# Mutating a minibinder against a Nocardia anti-sigma factor antagonist

The target was an anti-sigma factor antagonist from Nocardia.

Target sequence: MCRASLGRQVRPATATGRGVVPMSSSDDARAAAAPPDRSAEVADLLRFSVFRPRPDIAMMMVYGQIDLWTAPSFREQLARLISARSTLIVIDLSPVTFLSAAGLRVLFDAQMHLEKTCRRMVLITRARCVDRPIEVTGLAPSFHRVPSLDAVLADRGVGYEETA

Starting binder: MSEEELIEKIGELKKKRLESYGFKSPKFQSLLKSKAVILKARKIARARYGKYFKKNPEKEVEVILDILMDIIIQILIDEEP

Computed backbone of the complex, before any changes:
């Protein structure tokens, strides 16, 4: 269940009693000055599962929040997935709970790179918190979105499999 | 960096990215020109990442643009019924 609210922040170890999160004002320069290279704590906010359903398909499921804080981790992991030289890249965003402009930029950069090398990217999207950012930015025509992996495999025409 | 210099650099980076990214919503592009929203994004960026910008001053404009785009995305999502 996605929420498009900016209050999706993790309550790190609720036992800390970090106190009241000021949900009404998220533009207060909140102390998000944590170092970008604390990868262990970022890993709690954004996680990945990587599969190879077929030799020419590389797939990644993405869990959690893609925001300015976690987007560098997303970019790095997506770059690793793409380096595997598969002709079809499948990104499952259905477990994503928040998708920022920084995340959209990572996806768009990947889309453009893959097009230059005659490879395809398909996004699995199910929730408004992923679809709405794509739509309001005008990026919807740039991405091939499907509701499930079954739709990718049943279509057979996604990527170069149909052209050979 | 002055406000005018920031607006100019945002405009240059935005132009390059629009050509590359395909952010094509006219409402989105119109809000990207708003000085008030740009300065709000700068305020947020400095409050969140000021320490990082001291070490990486060349990154400030990119971060401001990313935050600006998030503000605009939320505005547009909130405006639609």
């Amino acid at each position: 269940m996605c929420r498009a609210s900016l209050g999706r922040q993790v309550r790190p170890a609720t036992a800390t009693g970090r106190g009241v999160v000021p949900m009404s004002s998220s533009d207060d320069a909140r102390a998000a000055a944590a170092p970008p290279d604390r990868s262990a704590e970022v890993a709690d906010l954004l996680r990945f599962s990587v599969f190879r359903p077929r030799p020419d398909i590389a797939m990644m499921m993405v869990y959690g929040q893609i925001d300015l804080w976690t987007a560098p981790s997303f970019r790095e992991q997506l770059a690793r997935l793409i380096s595997a030289r598969s002709t079809l890249i499948v990104i499952d965003l259905s477990p994503v709970t928040f998708l920022s402009a920084a995340g959209l930029r990572v996806l768009f950069d990947a889309q453009m790179h893959l097009e230059k090398t005659c490879r395809r990217m398909v996004l699995i999207t199910r929730a408004r918190c992923v679809d709405r950012p794509i739509e309001v930015t005008g990026l919807a025509p740039s991405f091939h979105r499907v509701p499930s992996l079954d739709a990718v495999l049943a279509d057979r025409g996604v990527g170069y499999e149909e052209t050979a | 960096m002055s406000e005018e210099e920031l607006i100019e650099k945002i405009g240059e980076l935005k132009k390059k990215r629009l050509e590359s990214y395909g952010f094509k919503s006219p409402k989105f592009q119109s809000l990207l020109k708003s000085k008030a929203v740009i300065l709000k994004a700068r305020k947020i960026a400095r409050a969140r990442y000021g320490k990082y910008f001291k070490k990486n001053p060349e990154k400030e404009v990119e971060v401001i643009l990313d935050i600006l785009m998030d503000i605009i995305i939320q505005i547009l999502i909130d405006e639609e019924p």

Every structure and outcome here was computed, so statements about binding are predictions, not measurements.

## Y21->F/S25->N

Both mutations fell in a binder loop, where Y21 lay against the target's R105 and F108, and S25 grazed its V136 and T137. The modelled interaction got stronger, making this mutant the running best.

The binder shifted, F21 settled against the target's A101, L104 and L139, and N25 hydrogen-bonded to the backbone of V136. Asparagine reaches farther than serine, though this mutant alone could not separate the two mutations.

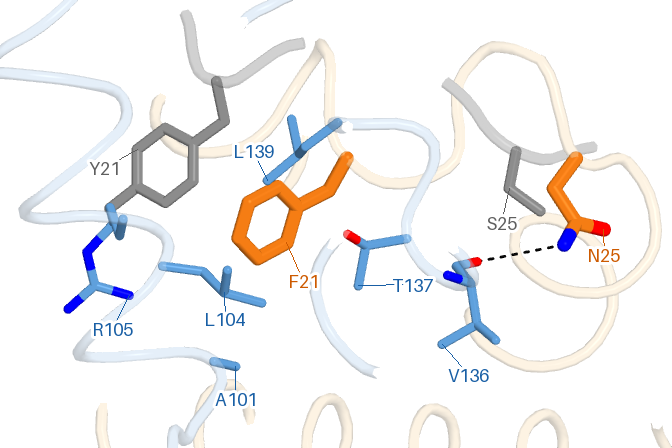
Y21->F/S25->N near target A101, L104, R105 and V136, with old side chains gray, new ones orange and target residues blue. These views use one predicted model apiece and draw its polar contacts as dashes; the text follows the consensus of the predictions, so the two can differ.

## Y49->M/M69->V

In the binder's third helix, Y49 touched the target's L68 and W69; in its fourth, M69 touched target A101. The mutant scored below the running best and was dropped.

V69 still reached A101, but M49 kept only L68. Losing an aromatic partner for W69 may have hurt, as may the shorter valine.

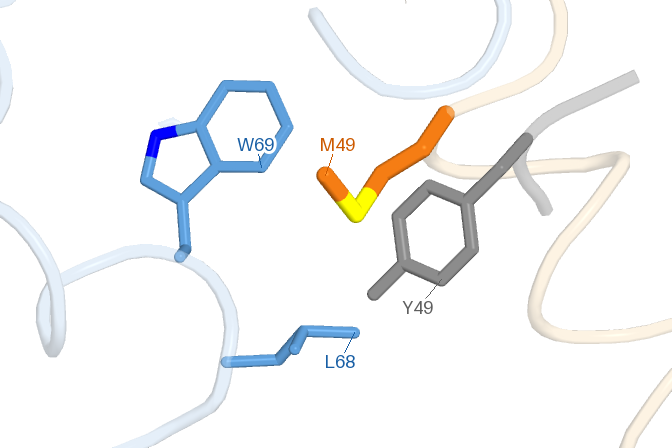
Y49->M beside target L68 and W69.

## F21->Y

This reversal restored the hydroxyl to binder residue 21, whose ring had rested on the target's A101, L104 and L139. The predicted interaction strengthened, giving a new running best.

Y21 touched A101 and R105, while binder F23 picked up A101 and L104, and N25 formed a backbone hydrogen bond with target T137. Only S25->N now differed from the start, so asparagine evidently drove the earlier gain.

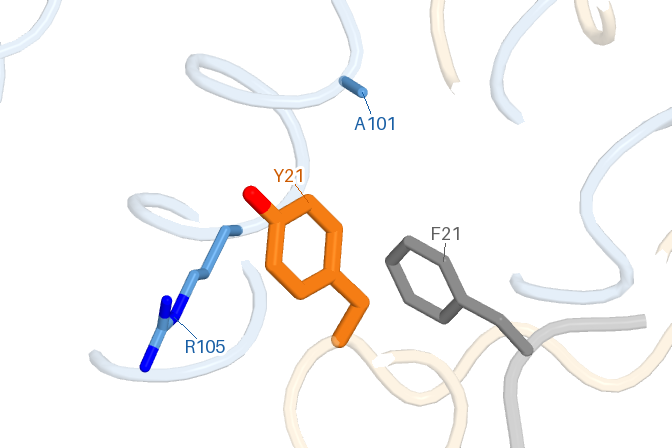
F21->Y beside target A101 and R105.

## K33->E

K33, in the binder's second helix, had no lasting contact with the target. Reversing its charge left the score about level, and the mutation was not kept. Glutamate found no partner either, which probably explains the indifference.

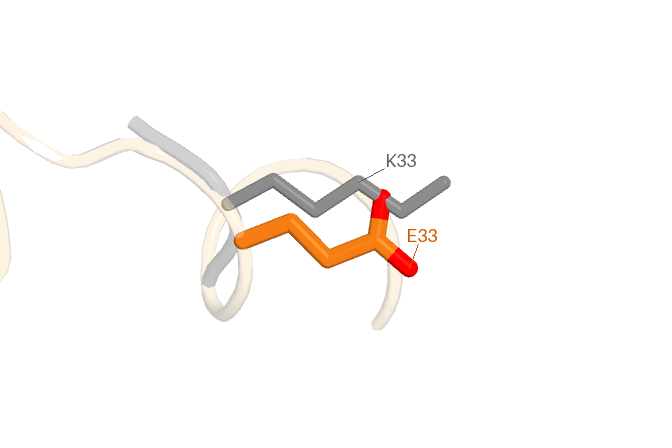
K33->E, with no target residue near enough to draw.

## K14->R/I72->V

Neither K14 in the binder's first helix nor I72 in its fourth touched the target consistently. The mutant scored above the running best and replaced it.

The new side chains also stayed off the target, so their contacts do not explain the gain. It may have come indirectly from a shifted pose, in which binder R17 met target R105, and Y21 lay against F108 and hydrogen-bonded to D109.

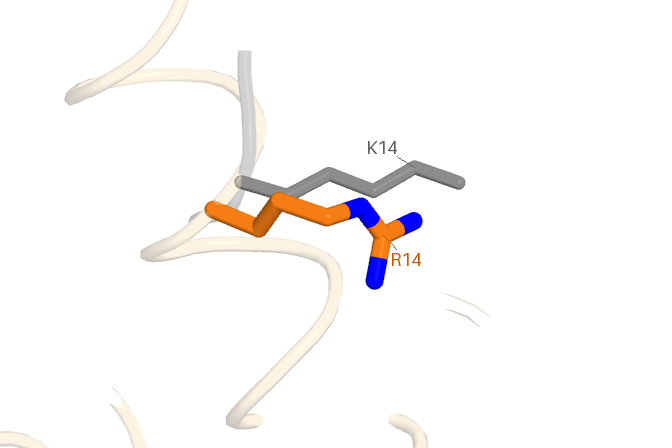
K14->R, with no target residue in range.

## G22->L/D70->K

The binder's loop residue G22 brushed the target's F108 and T137 through L139. D70, in the fourth helix, sat against target S100 and hydrogen-bonded to the backbone of A101. The mutant scored far below the running best and was discarded.

No reliable placement emerged. Leucine might have crowded the loop, and lysine cannot accept a hydrogen bond as aspartate does; either could be responsible.

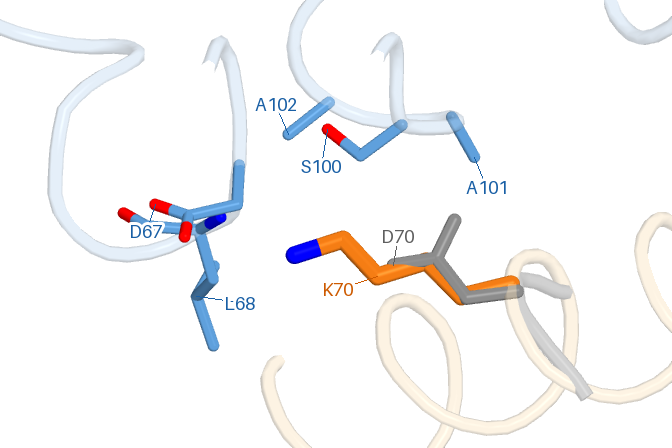
D70->K overlaid on the earlier pose, near target L68, S100 and A101.

## N56->Q/D70->A

Binder N56 sat in a loop without a steady target partner, while D70 held the target's S100 and A101. The modelled interaction became much weaker, and the running best stood.

Q56 remained unengaged, and A70 merely grazed target A31. The binder's D66 also lost its salt bridge to target R105. Removing the aspartate's hydrogen bond seems the likelier cause, although the mutations came together.

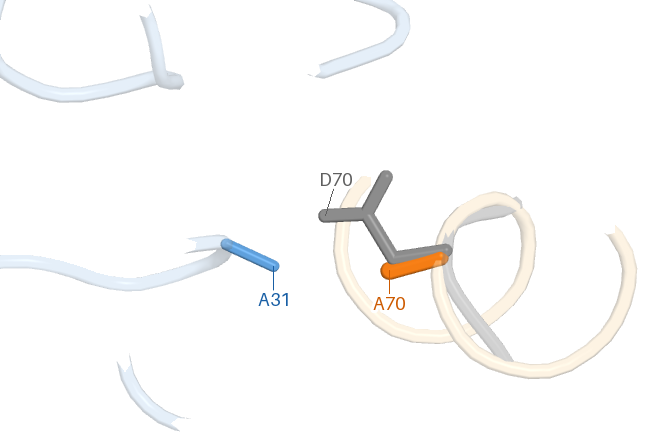
D70->A with target A31.

## I73->Y/E80->D

I73, in the binder's fourth helix, nestled among the target's A101, P133, V136 and T137. Near the binder's end, E80 formed a salt bridge with target R132. This pair scored far below the running best and was rejected.

The complex could not be modelled with confidence. Tyrosine may have been too bulky for the isoleucine's niche, or aspartate too short for R132.

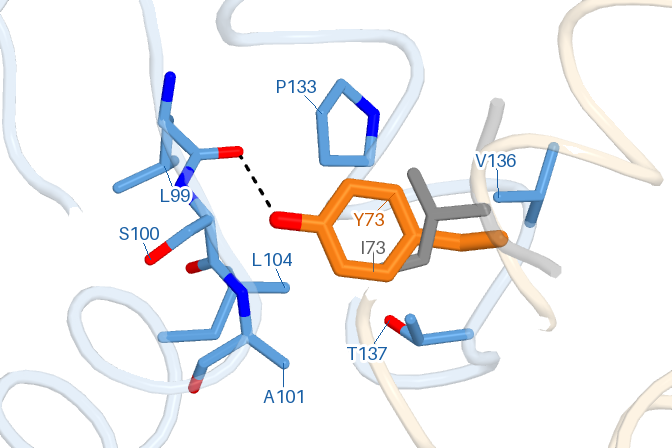
I73->Y among target A101, P133, V136 and T137.

## S20->L/Y52->F

The binder's S20, in the first helix, skimmed target F108, and Y52, in the third, skimmed target A34. The predicted interaction hardly changed, so neither mutation was kept.

L20 still only brushed F108, and F52 brushed target D28. Extra hydrophobicity probably bought little at such glancing contacts.

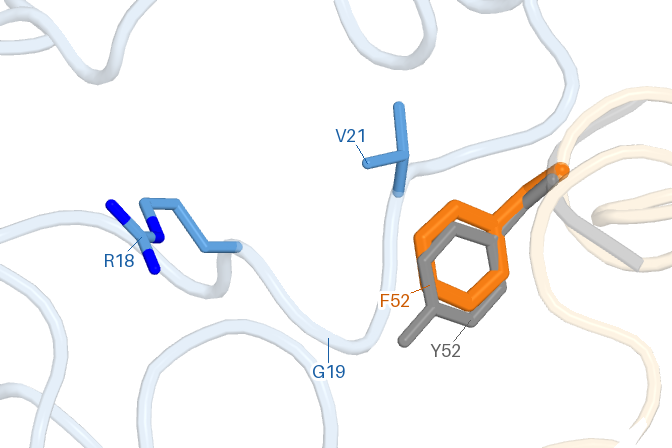
Y52->F near target R18, G19 and V21.

## F23->A

From the binder's loop, F23 spanned the target's L104, R105, T137 and L139. Trimming it weakened the modelled interaction, and the ring stayed.

Alanine retained only T137 and L139, and binder Y21 lost its hydrogen bond to target D109. The ring probably both covered this largely nonpolar patch and helped position the loop.

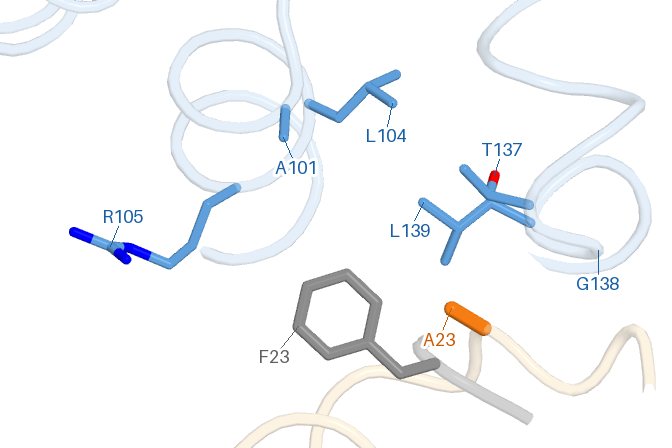
F23->A facing target L104, R105, T137 and L139.

## I77->V

Late in the binder's fourth helix, I77 leaned on the target's R132, P133 and V136. The mutant scored roughly level with the running best and was not adopted.

Valine gave up P133 but kept the others, suggesting that a smaller branched hydrophobe sufficed here.

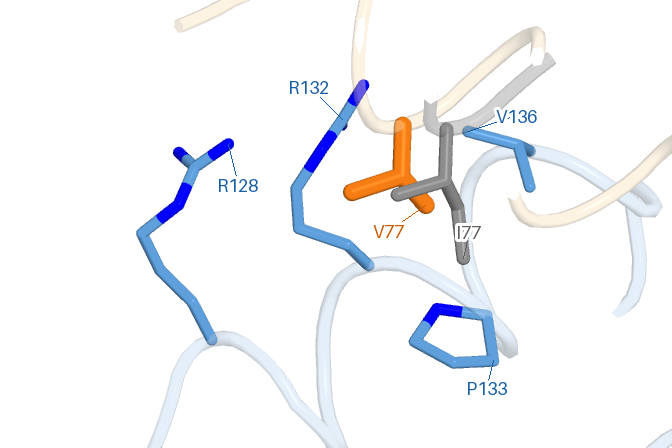
I77->V beside target R132, P133 and V136.

## Y49->F/Y52->K

Binder Y49 contacted the target's A33, L68 and W69, while Y52 barely reached A34. The modelled interaction held about steady, leaving the running best in place.

F49 preserved the contacts with L68 and W69, and K52 grazed W69. Alongside the earlier methionine mutant, this suggests that the ring at 49 mattered more than its hydroxyl.

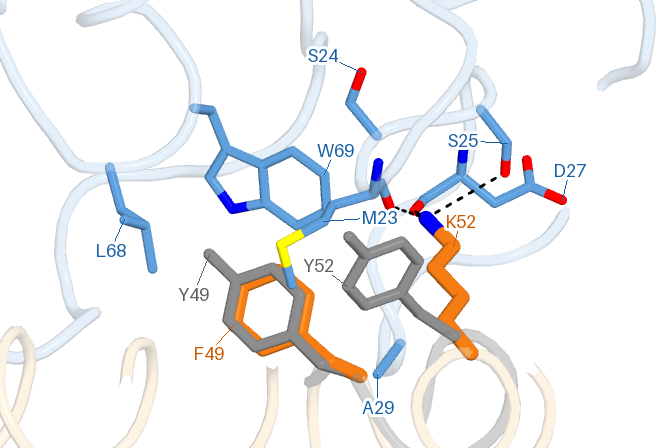
Y49->F/Y52->K near target D27, L68 and W69.

## F28->K/E80->P

F28, in the binder's second helix, rested on target T137, and E80 paired with target R132. The predicted interaction weakened sharply, and both mutations were dropped.

K28 only skimmed V136 and T137, P80 had no steady contact, and the binder's F23 slipped off target L104 and R105. An aromatic contact and a salt bridge vanished together, so their separate costs are unknown.

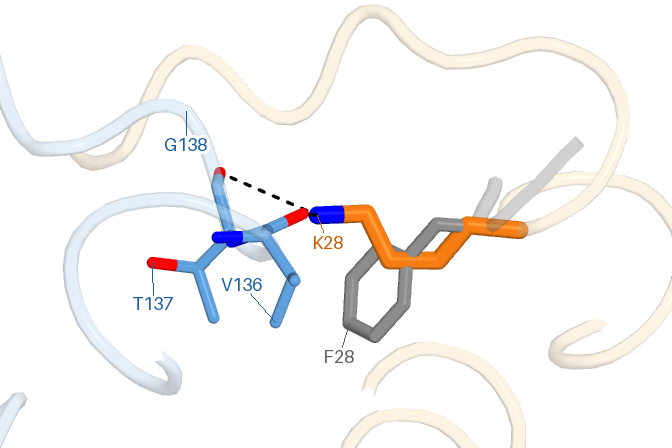
F28->K near target V136, T137 and G138.

## K55->R/N56->K

Where the binder's third helix gave way to a loop, K55 and N56 had no stable target contacts. The score stayed about the same, and the mutant was set aside.

R55 remained free, while K56 formed a salt bridge with target D28. Such a peripheral charge pair may be worth little in competition with water.

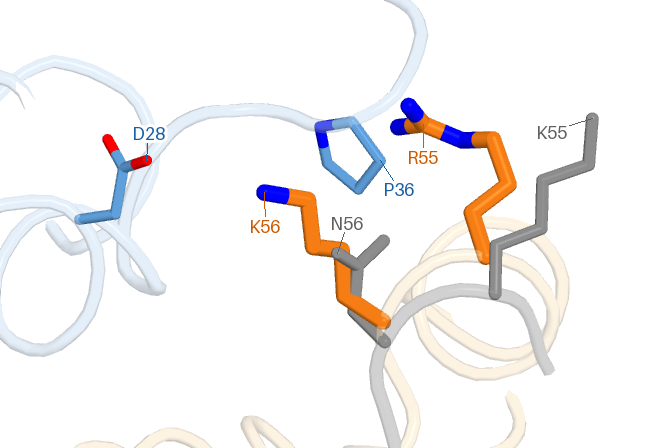
K55->R/N56->K near target D28 and P36.

## D70->Q

Here the binder's D70, partner to target S100 and A101, was mutated alone. The mutant fell far below the running best and was not kept.

Glutamine preserved the hydrogen bond to the A101 backbone and even added contacts with target L6 and F98. But the pose moved, breaking the links from binder Y21, Y49 and D66 to target D109, L68 and R105, respectively. Considering the lysine and alanine mutants too, the site seemed to need aspartate's particular length and charge.

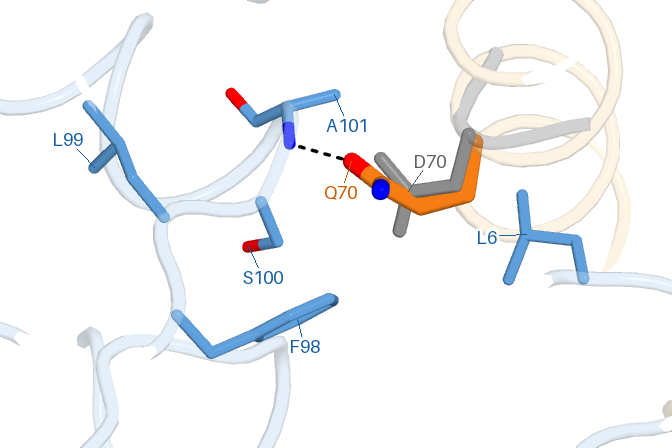
D70->Q among target L6, F98, S100 and A101.

## M69->Y

The binder's M69 lay against target A101. With tyrosine there, the modelled interaction was much weaker, so methionine stayed.

Y69 still touched A101, but binder Y21 lost the target's F108 and D109. Since the valine-containing mutant also did worse, methionine's long, flexible chain may fit here better than a ring or a short branch.

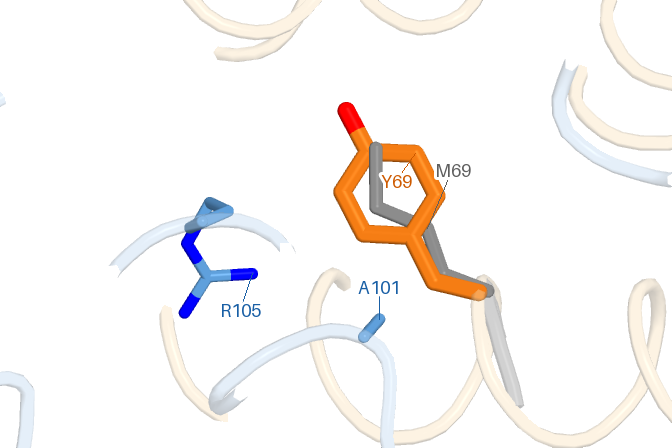
M69->Y beside target A101 and R105.

## K51->F

K51, in the binder's third helix, made no persistent target contact. Phenylalanine scored about even with the running best and was not carried forward.

The ring found nothing on the target to cover. Binder Y52 gained a contact with target P36, to no apparent benefit.

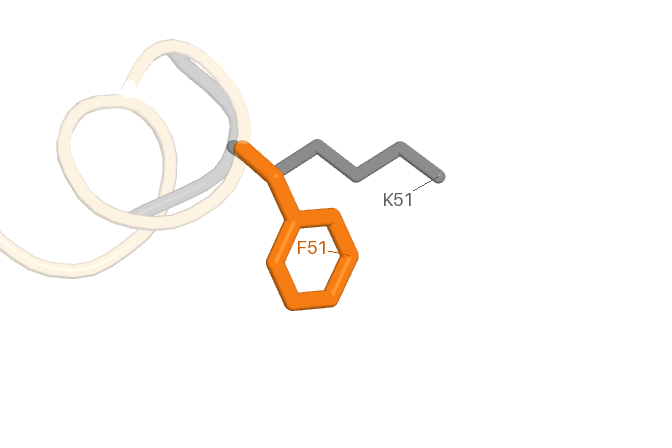
K51->F, with no target residue close enough to show.

## I73->M

This mutation replaced only the binder's I73, which sat among target A101, P133, V136 and T137. The predicted interaction got weaker, and isoleucine was retained.

Methionine kept P133 and T137 and reached S100, but lost A101 and V136. Binder Y21 also let go of target F108 and D109. Together with the tyrosine-containing mutant, this points to a site suited to a compact, branched side chain.

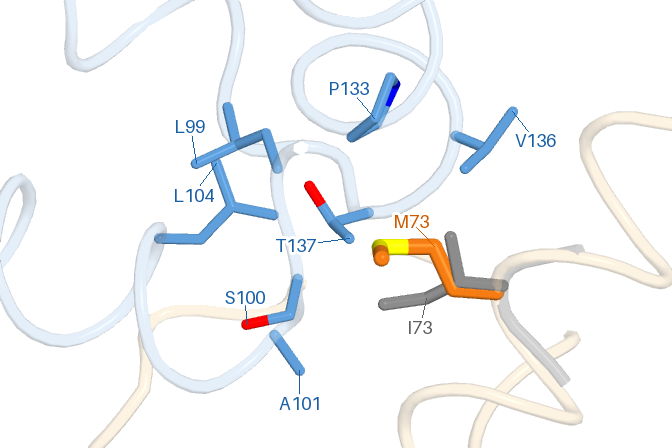
I73->M among target S100, A101, P133, V136 and T137.

## What this target wants from a binder

The overall best design carried K14->R/S25->N/I72->V. It scored far above the start, with a confidently predicted interface.

Final binder: MSEEELIEKIGELRKKRLESYGFKNPKFQSLLKSKAVILKARKIARARYGKYFKKNPEKEVEVILDILMDIVIQILIDEEP

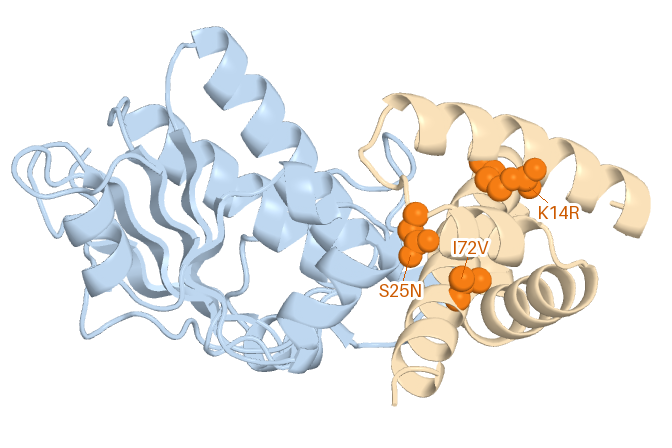
The final complex, with the target pale blue, the binder pale orange and side chains changed from the start as orange spheres.

The predictions favored an interface built around the binder's fourth helix and the loop after its first. The helix did best with a short, acidic D70 at the target's A101 backbone, a flexible M69 beside it, and a branched I73 against target P133, V136 and T137. Binder position 77 tolerated valine.

In the loop, the predictions favored tyrosine at 21 to hydrogen-bond with target D109, an aromatic F23 over L104 and L139, and asparagine at 25 to reach the V136 backbone. Less certain, because they were only tested in paired mutations, were a ring at binder position 49 for target L68 and W69, F28 for T137, and E80 for R132. R14 and V72 helped as a pair without touching the target.

The modelled results argued against replacing D70, putting a ring at 69, reshaping I73 or shrinking F23. Adding charge or hydrophobic bulk at the periphery brought no predicted gain.